# Tuning a nanobody against a Treponema Hpt domain-containing protein

The target was an Hpt domain-containing protein from Treponema sp.

Target sequence, possibly a single domain of the protein: MSYYKKAEWIRPSFNSKFTGNENMETFNRTLALEMVGDEAELLQELERSFVYDKIFDIKTLENLEATDKLEAAAYVHSFKGAARQIAAEKAAFSGQKLEDVLRGKAQGDLKELNSEFSSMLSEAIEIIRKDIE

Starting nanobody, numbered sequentially rather than by an antibody scheme: EVQLVESGGGLVQPGGSLTLSCAASGFTFSDYIMAWYRQAPGKKRELVAAITGDGIPIYMDSVKGRFTISRDNAKNSVYLQMNSLRAEDTAVYYCARLGGPYGGGTSWGQGTLVTVSS

Predicted starting complex, target first:
């Protein structure tokens, strides 16, 4: 779902202009390798960092949302950025939606968006962990 | 037009330190992994260190513990702090923008020479 619709999109032709990007992958390894300049060792280091070093904690996010939504947005931004850079496309997209709501750029249910982002990150981690092996 | 301009190279004694800088323009800087490569005479260009858009550094074993890569997304700049320099670090150092989420290959600067010699 995209909240980036401009004012002129009040009733857009949904089926001809926007499909929610049907080809996003949990982990697009071909793109990930290209994004690191075809350096396999660099990809492995990013994979290890994503899986083992950068730990998303939904309770931390919930606490930040209750105290300072801009700090919550920064927290989400960090994990969304890591997902984008390793071509975890579904997680990056879900994180962008959540960040937009936290920054007041879109509307949405934070409980649902938090859960979606956490789930997409977990799915990416599981697939990427197998790629490390 | 993507532009990467390195600076800070020079002559330094073994054990010395040097800071390289790379000023970037022509692309959304924070979306890209930035890297330093080097090429010694007669050798292939090799990765030295990389840094993700959100600032996670990655080092090759030959420089781990001696070099520090960093970036300043507000200034569109990436840096390489080189400490405890050795003769084998002598090379032309290149700033690189690696492939991004929008496709495309690696983009290269023109390089800056680092010579480590007593």
């Amino acid at each position: 779902m995209s909240y980036y619709k401009k004012a002129e999109w009040i009733r857009p032709s949904f089926n001809s202009k926007f499909t929610g990007n049907e080809n996003m992958e949990t982990f697009n390894r071909t793109l990930a390798l290209e994004m690191v300049g075809d350096e396999a060792e660099l990809l492995q280091e990013l994979e290890r960092s994503f899986v083992y070093d950068k730990i998303f904690d939904i309770k931390t996010l919930e606490n930040l949302e209750a105290t300072d939504k801009l700090e919550a947005a920064a927290y989400v931004h960090s994990f969304k950025g890591a997902a984008r850079q390793i071509a975890a496309e579904k997680a990056a997209f879900s994180g962008q939606k959540l960040e937009d709501v936290l920054r007041g750029k879109a509307q949405g249910d934070l409980k649902e968006l938090n859960s979606e982002f956490s789930s997409m990150l977990s799915e990416a981690i599981e697939i990427i962990r197998k790629d490390i092996e | 037009e993507v532009q990467l301009v390195e600076s800070g190279g020079g002559l330094v004694q073994p054990g010395g330190s040097l800071t390289l800088s790379c000023a970037a323009s022509g692309f959304t800087f924070s979306d890209y992994i930035m890297a330093w490569y080097r090429q010694a005479p007669g050798k292939k260009r090799e990765l030295v260190a990389a840094i993700t858009g959100d600032g996670i550094p990655i080092y090759m074993d030959s420089v781990k513990g001696r070099f520090t890569i960093s970036r300043d997304n507000a200034k569109n700049s990436v840096y390489l702090q080189m400490n405890s320099l050795r003769a084998e670090d002598t090379a032309v150092y290149y700033c690189a923008r690696l492939g991004g989420p929008y496709g495309g290959g690696t983009s290269w600067g023109q390089g800056t020479l680092v010579t480590v010699s007593s």

Every structure and binding effect described here was predicted by computation, and none was measured.

## 1. G99P

Here's my read on G99P: probably a gain in predicted affinity. The glycine, in the binder's CDR3 loop, had only grazed target residues E34, M35 and G37. Proline packed against all of them, and as the binder shifted, its P101 also met target M35. The ring plausibly added contact surface while stiffening the loop. This mutant became the current lead.

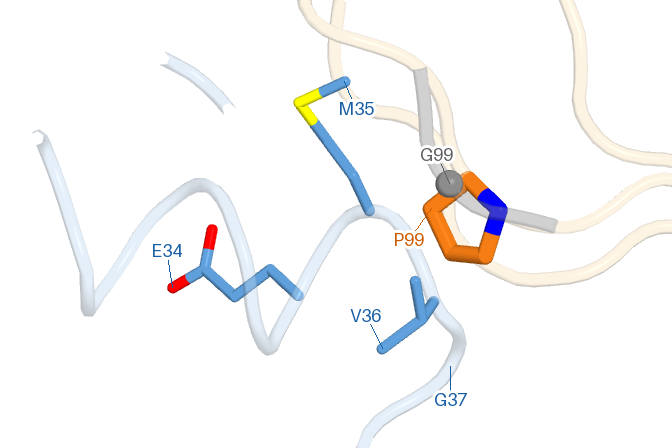
G99P beside target E34, M35, V36 and G37, with the old side chain in gray, the new one in orange and target residues in blue. Here and below, any dashes link polar atoms that lie close in one sampled model; a bond that most other predictions lack is treated as absent in the text.

## 2. I58L and L98V

Predicted outcome of I58L with L98V: a strongly destabilized complex. In CDR2, I58 had rested on the target's helical residues L42, E45 and L46, and leucine let go of L42. In CDR3, V98 kept target V36 and added L42.

The binder moved and made new contacts, including a hydrogen bond from its D54 to target S78. However, framework Y37 lost its hydrogen bond to target E39, and binder A50 came away from target L42. Those losses may have outweighed the gains, and neither mutation was kept.

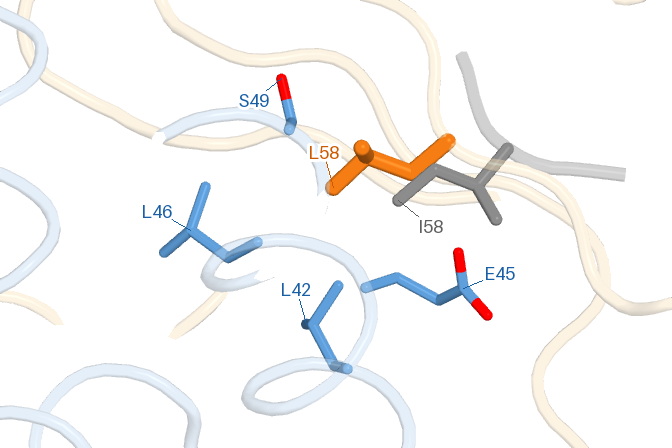
I58L with target L42, E45, L46 and S49.

## 3. I56L and Y102G

The I56L/Y102G mutant's modelled engagement with the target likely intensified. In CDR2, I56 had brushed target S49, and leucine lightly reached L46 as well. In CDR3, glycine gave up the tyrosine's packing against target E8, and the pose changed. Shedding the ring may have let the binder settle better, but the mutations' effects could not be separated. Both joined G99P in the current lead.

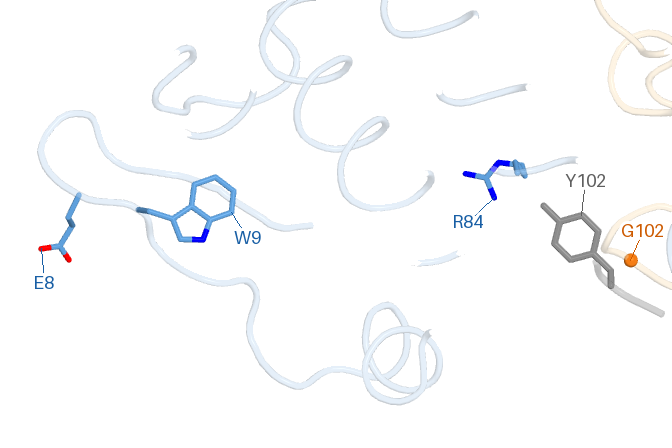
Y102G with target E8, W9 and R84.

## 4. S107W

My read on S107W: probably no real difference in predicted affinity. Neither serine nor the much larger tryptophan made lasting contact with the target from this CDR3 position, so the extra surface apparently went unused. The current lead kept serine.

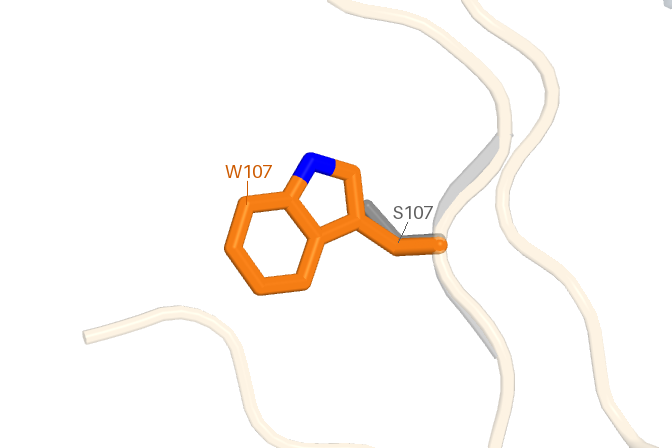
S107W, with the old binder laid onto the new pose and no target residue near enough to draw.

## 5. I58M and L98V

Computed outcome of I58M with L98V: a far less stable complex. Methionine preserved isoleucine's contacts with target L42, E45 and L46, valine again touched target V36 and L42, and binder I33 gained packing against target Q85. These contacts did not explain the drop. L98V was shared with mutant 2, making it a suspect, but both mutants also replaced I58. The pair was discarded.

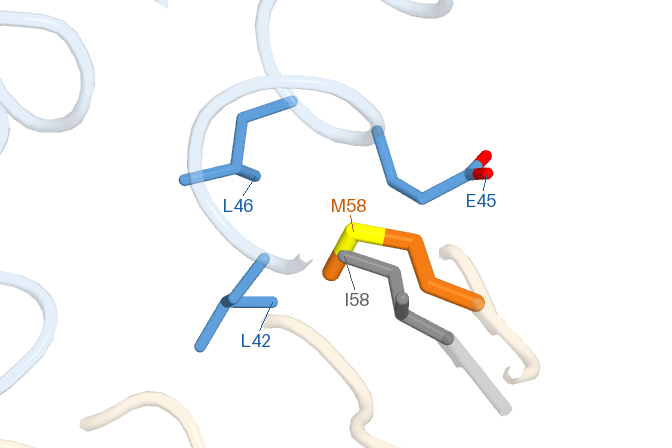
I58M against target L42, E45 and L46.

## 6. G53T

The G53T mutant's predicted engagement likely remained steady. This CDR2 glycine had only skimmed target Q85, whereas threonine hydrogen-bonded to it through both backbone and side chain, and binder I33 packed against it too. Polar groups must give up water to pair with each other, which may have cancelled the benefit. Glycine stayed.

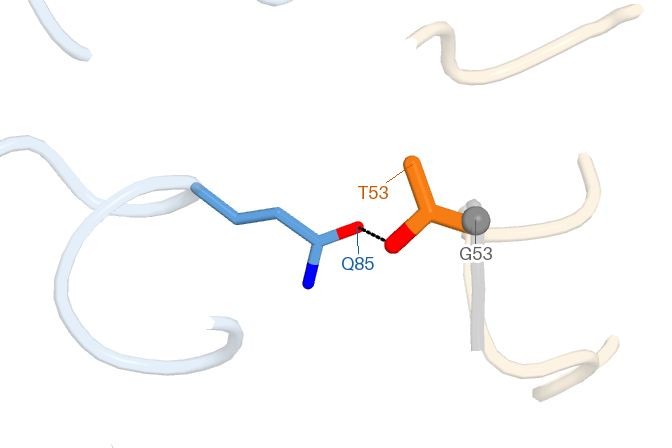
G53T next to target Q85.

## 7. P99N

Here's my read on P99N: probably a loss in computed affinity. In the current lead, this CDR3 proline lay against target M35 and G37. Asparagine traded that packing for a hydrogen bond between its backbone and that of target M35. Since proline had also beaten glycine, a compact, rigid ring seemed to suit this spot, where a target helix gives way to a loop. Proline was retained.

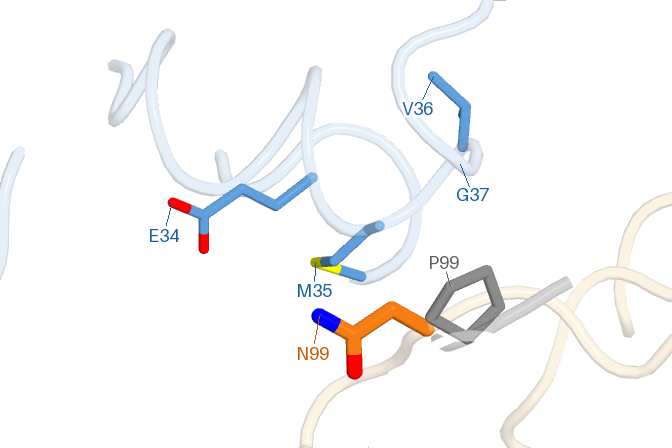
P99N alongside target E34, M35, V36 and G37.

## 8. D54H and L56I

Modelled outcome of D54H with L56I: a severely destabilized complex. In CDR2, D54 had made glancing contact with target K54 and Q85, while histidine grazed target H77, G81 and Q85. Restoring I56 removed the light touch on target L46, and the binder shifted. Losing a negative charge near the target's lysine could have hurt, as could the reversion, but such faint contacts settled little. The current lead stood.

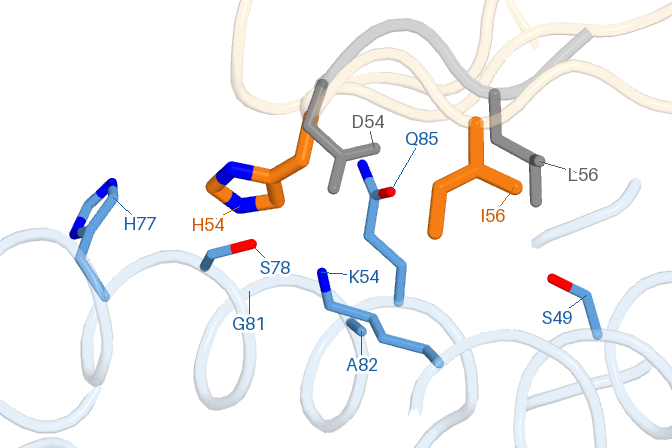
D54H and L56I among target residues including S49, K54, H77, G81 and Q85.

## 9. I58Q and P99N

The I58Q/P99N mutant's predicted engagement likely faded sharply. In a shifted pose, Q58 in CDR2 kept target L42 and E45 but lost L46, while N99 in CDR3 leaned on target E34 and M35 instead of M35 and G37. P99N alone had cost less, suggesting that glutamine added damage, perhaps because a polar amide is a poor partner for the target's leucines. Neither change was carried forward.

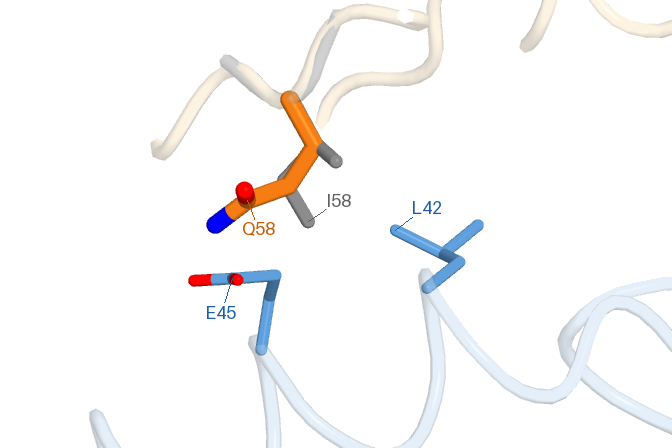
I58Q near target L42 and E45, with the old binder laid onto the new pose.

## 10. P101H and G103Y

My read on P101H with G103Y: probably a gain in modelled affinity. In CDR3, P101 had packed against target M35. Histidine kept that contact, lay against target R84 and hydrogen-bonded to the arginine's backbone, something proline's side chain cannot do. Binder position 103 had no persistent target contact before or after.

Histidine offered the more visible explanation, although tyrosine might have helped by shaping the loop. Both entered the current lead.

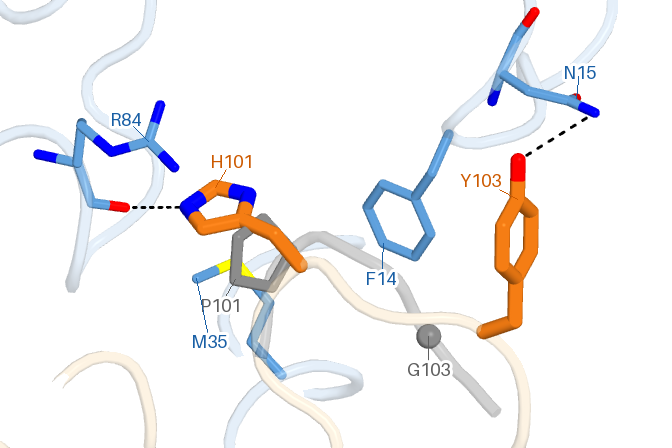
P101H and G103Y with target F14, N15, M35 and R84.

## 11. Y103F and T106D

Predicted outcome of Y103F with T106D: a greatly weakened complex. Like tyrosine, F103 had no steady hold on the target, and D106 lost only threonine's faint contact with target G37. The larger changes lay elsewhere in CDR3. As the binder moved, its P99 left target G37, its G100 lost a backbone hydrogen bond with target M35, and its H101 slipped off that methionine.

Removing the hydroxyl, adding the charge, or both may have disturbed the loop's placement. The pair was dropped.

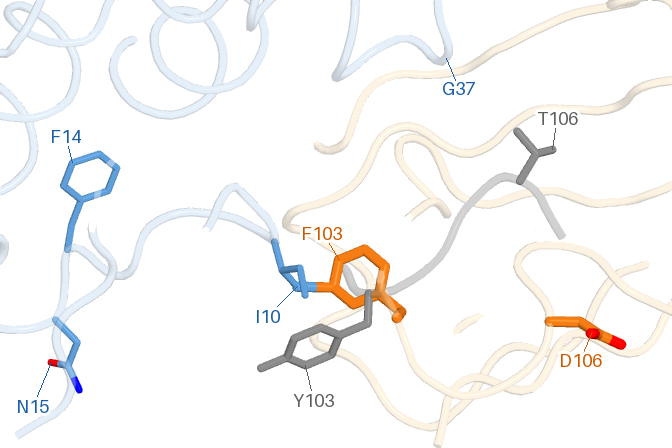
Y103F and T106D with target I10, F14, N15 and G37.

## 12. T52V

The T52V mutant's computed engagement likely faded. Threonine and valine both packed against target Q85 from CDR2, so the contacts gave no clear cause. The side chains are similar in shape, but valine has a methyl in place of the hydroxyl, which hinted that some polarity was useful beside the glutamine. Threonine stayed.

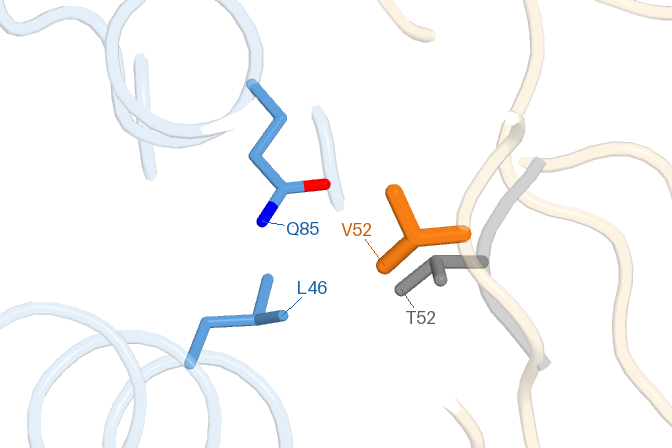
T52V beside target L46 and Q85.

## 13. H101W and G102Y

Here's my read on H101W with G102Y: probably a loss in predicted affinity. Tryptophan preserved histidine's packing against target M35 and R84 and its bond to the R84 backbone, and added target F14. The restored Y102 spread over target E8, W9 and I10, while binder Y103 met target W9 in an altered pose.

The broader contact did not account for the loss, though fitting bulky rings into CDR3 may have pulled the binder from a better position. The current lead was unchanged.

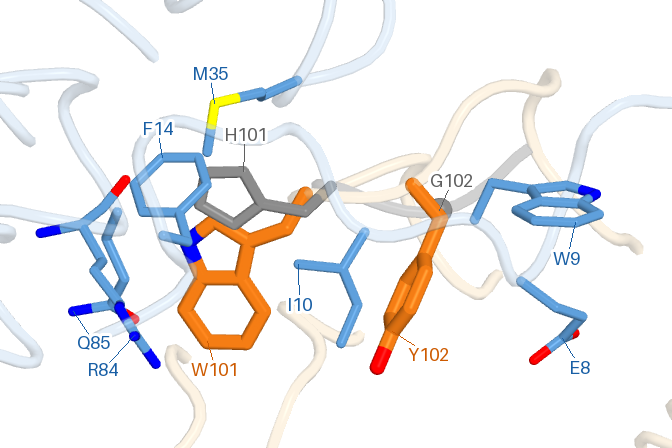
H101W and G102Y near target E8, W9, I10, F14, M35 and R84, with the old binder laid onto the new pose.

## 14. L98M and Y103T

Computed outcome of L98M with Y103T: a much less stable complex. In CDR3, methionine sat on target V36 as leucine had, and position 103 still lacked a regular target partner. Binder D54 gained a salt bridge to target K54, but binder T52 lost its packing against target Q85, and binder G100 lost its backbone bond with target M35.

That bond had also vanished in mutant 11, so Y103 may have supported the loop, though it was never changed alone. Neither mutation was kept.

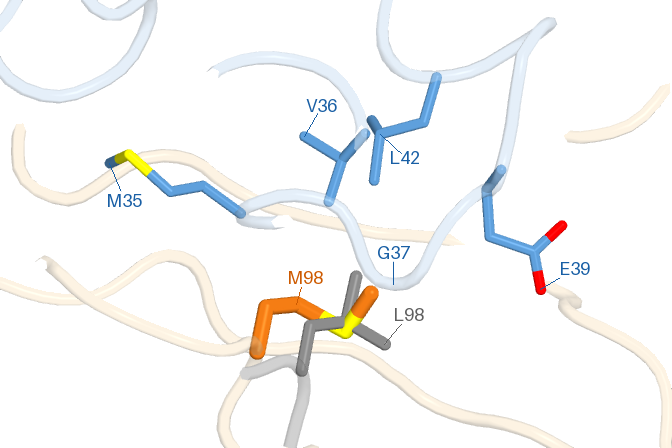
L98M with target M35, V36, G37, E39 and L42.

## 15. I33Y and G100F

The I33Y/G100F mutant's modelled engagement likely fell steeply. Beforehand, I33 in CDR1 had lightly touched target V36 and L46, and G100 in CDR3 had bonded backbone to backbone with target M35. The mutant could not be placed reliably on the target, leaving no new contacts to interpret. Either ring might have crowded a close approach, and the current lead remained.

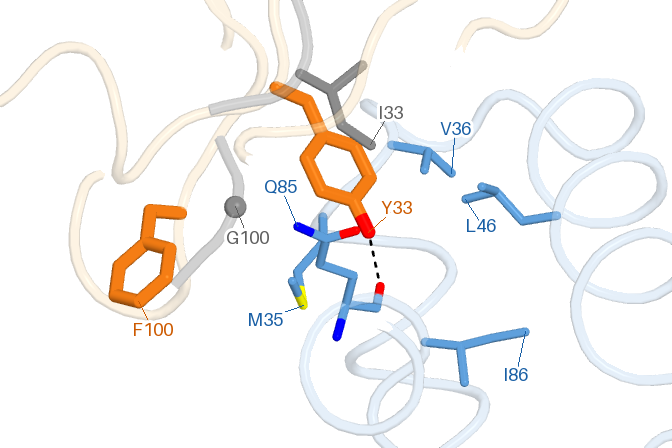
I33Y and G100F with target M35, V36, L46, Q85 and I86.

## 16. T52K

My read on T52K: probably a large loss in predicted affinity. Where the CDR2 threonine had rested against target Q85, lysine hydrogen-bonded to it and packed against target L46, with the binder repositioned. Taken with T52V, this suggested that the site preferred a side chain both small and polar. Lysine was not adopted.

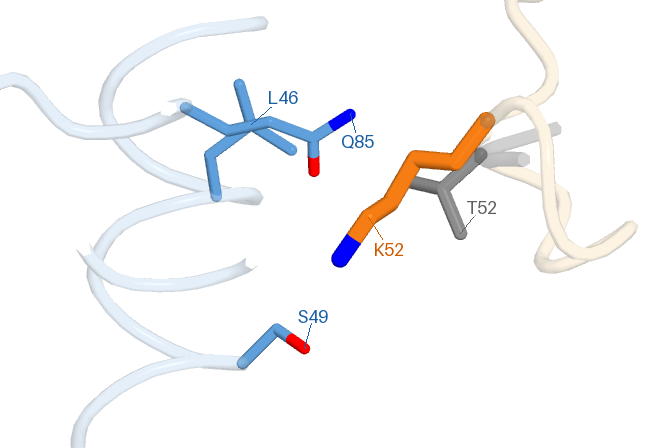
T52K near target L46, S49 and Q85.

## 17. T52M and G100F

Predicted outcome of T52M with G100F: a heavily destabilized complex. No trustworthy pose emerged to show what became of binder T52's packing against target Q85 or binder G100's bond with target M35. Both G100F mutants ended this way, suggesting that CDR3 needed glycine's small size or backbone freedom, although other replacements of T52 had hurt on their own. The pair was set aside.

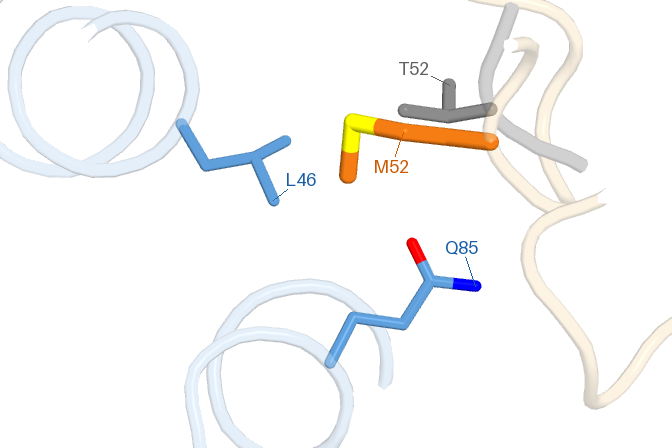
T52M beside target L46 and Q85.

## 18. I33P

The I33P mutant's predicted engagement likely dropped a long way. The CDR1 isoleucine's light contacts with target V36 and L46 gave way to a faint touch on target M35, and the pose moved. Proline restricts the backbone and removes its amide hydrogen, so it may have distorted this part of the binder. Isoleucine was retained.

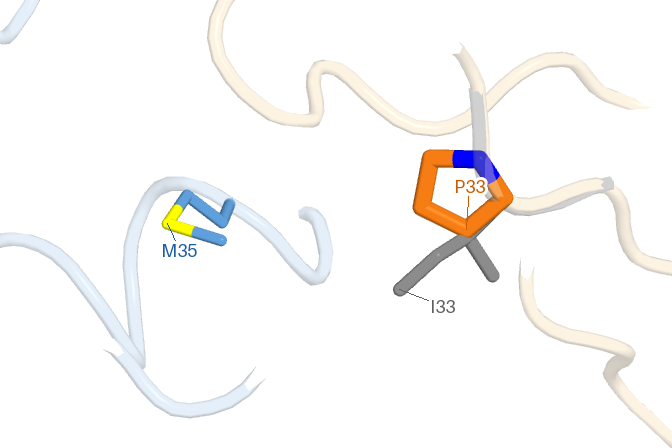
I33P near target M35, with the old binder laid onto the new pose.

## What this target wants from a binder

The best design was mutant 10, which carried I56L, G99P, P101H, Y102G and G103Y. It was predicted to bind far better than the starting nanobody, with a confidently modelled interface.

Final sequence: EVQLVESGGGLVQPGGSLTLSCAASGFTFSDYIMAWYRQAPGKKRELVAAITGDGLPIYMDSVKGRFTISRDNAKNSVYLQMNSLRAEDTAVYYCARLPGHGYGGTSWGQGTLVTVSS

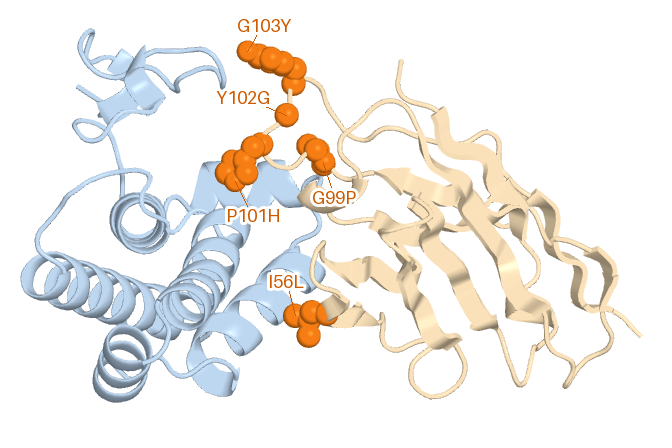
The whole final complex, with the target in pale blue, the binder in pale orange and side chains that differ from the start as orange spheres.

The predictions favored a CDR3 fitted closely around target M35, V36 and G37. That meant leucine at binder position 98, a rigid proline at 99, and glycine at 100 with its backbone bonded to target M35. Histidine at 101, reaching target M35 and R84, did well alongside glycine at 102 and tyrosine at 103, though none was tested alone.

In CDR2, they favored a small, polar threonine at 52 against target Q85 and a branched, hydrophobic isoleucine at 58 across target L42, E45 and L46. The framework, which was never varied, completed the interface: binder Y37 hydrogen-bonded to target E39, binder L47 and A50 covered target L42, and binder M60 met target E41, although binder D61 left a like charge near that glutamate.

The predictions argued against proline at binder position 33, asparagine at 99, and greasy or long side chains at 52. They also disfavored the combinations that put a ring at 100, enlarged 101 and 102 together, or replaced D54, I58, L98 or Y103. Extra hydrogen bonds or a new salt bridge did not reliably improve predicted binding, and preserving the existing fit appeared to matter more.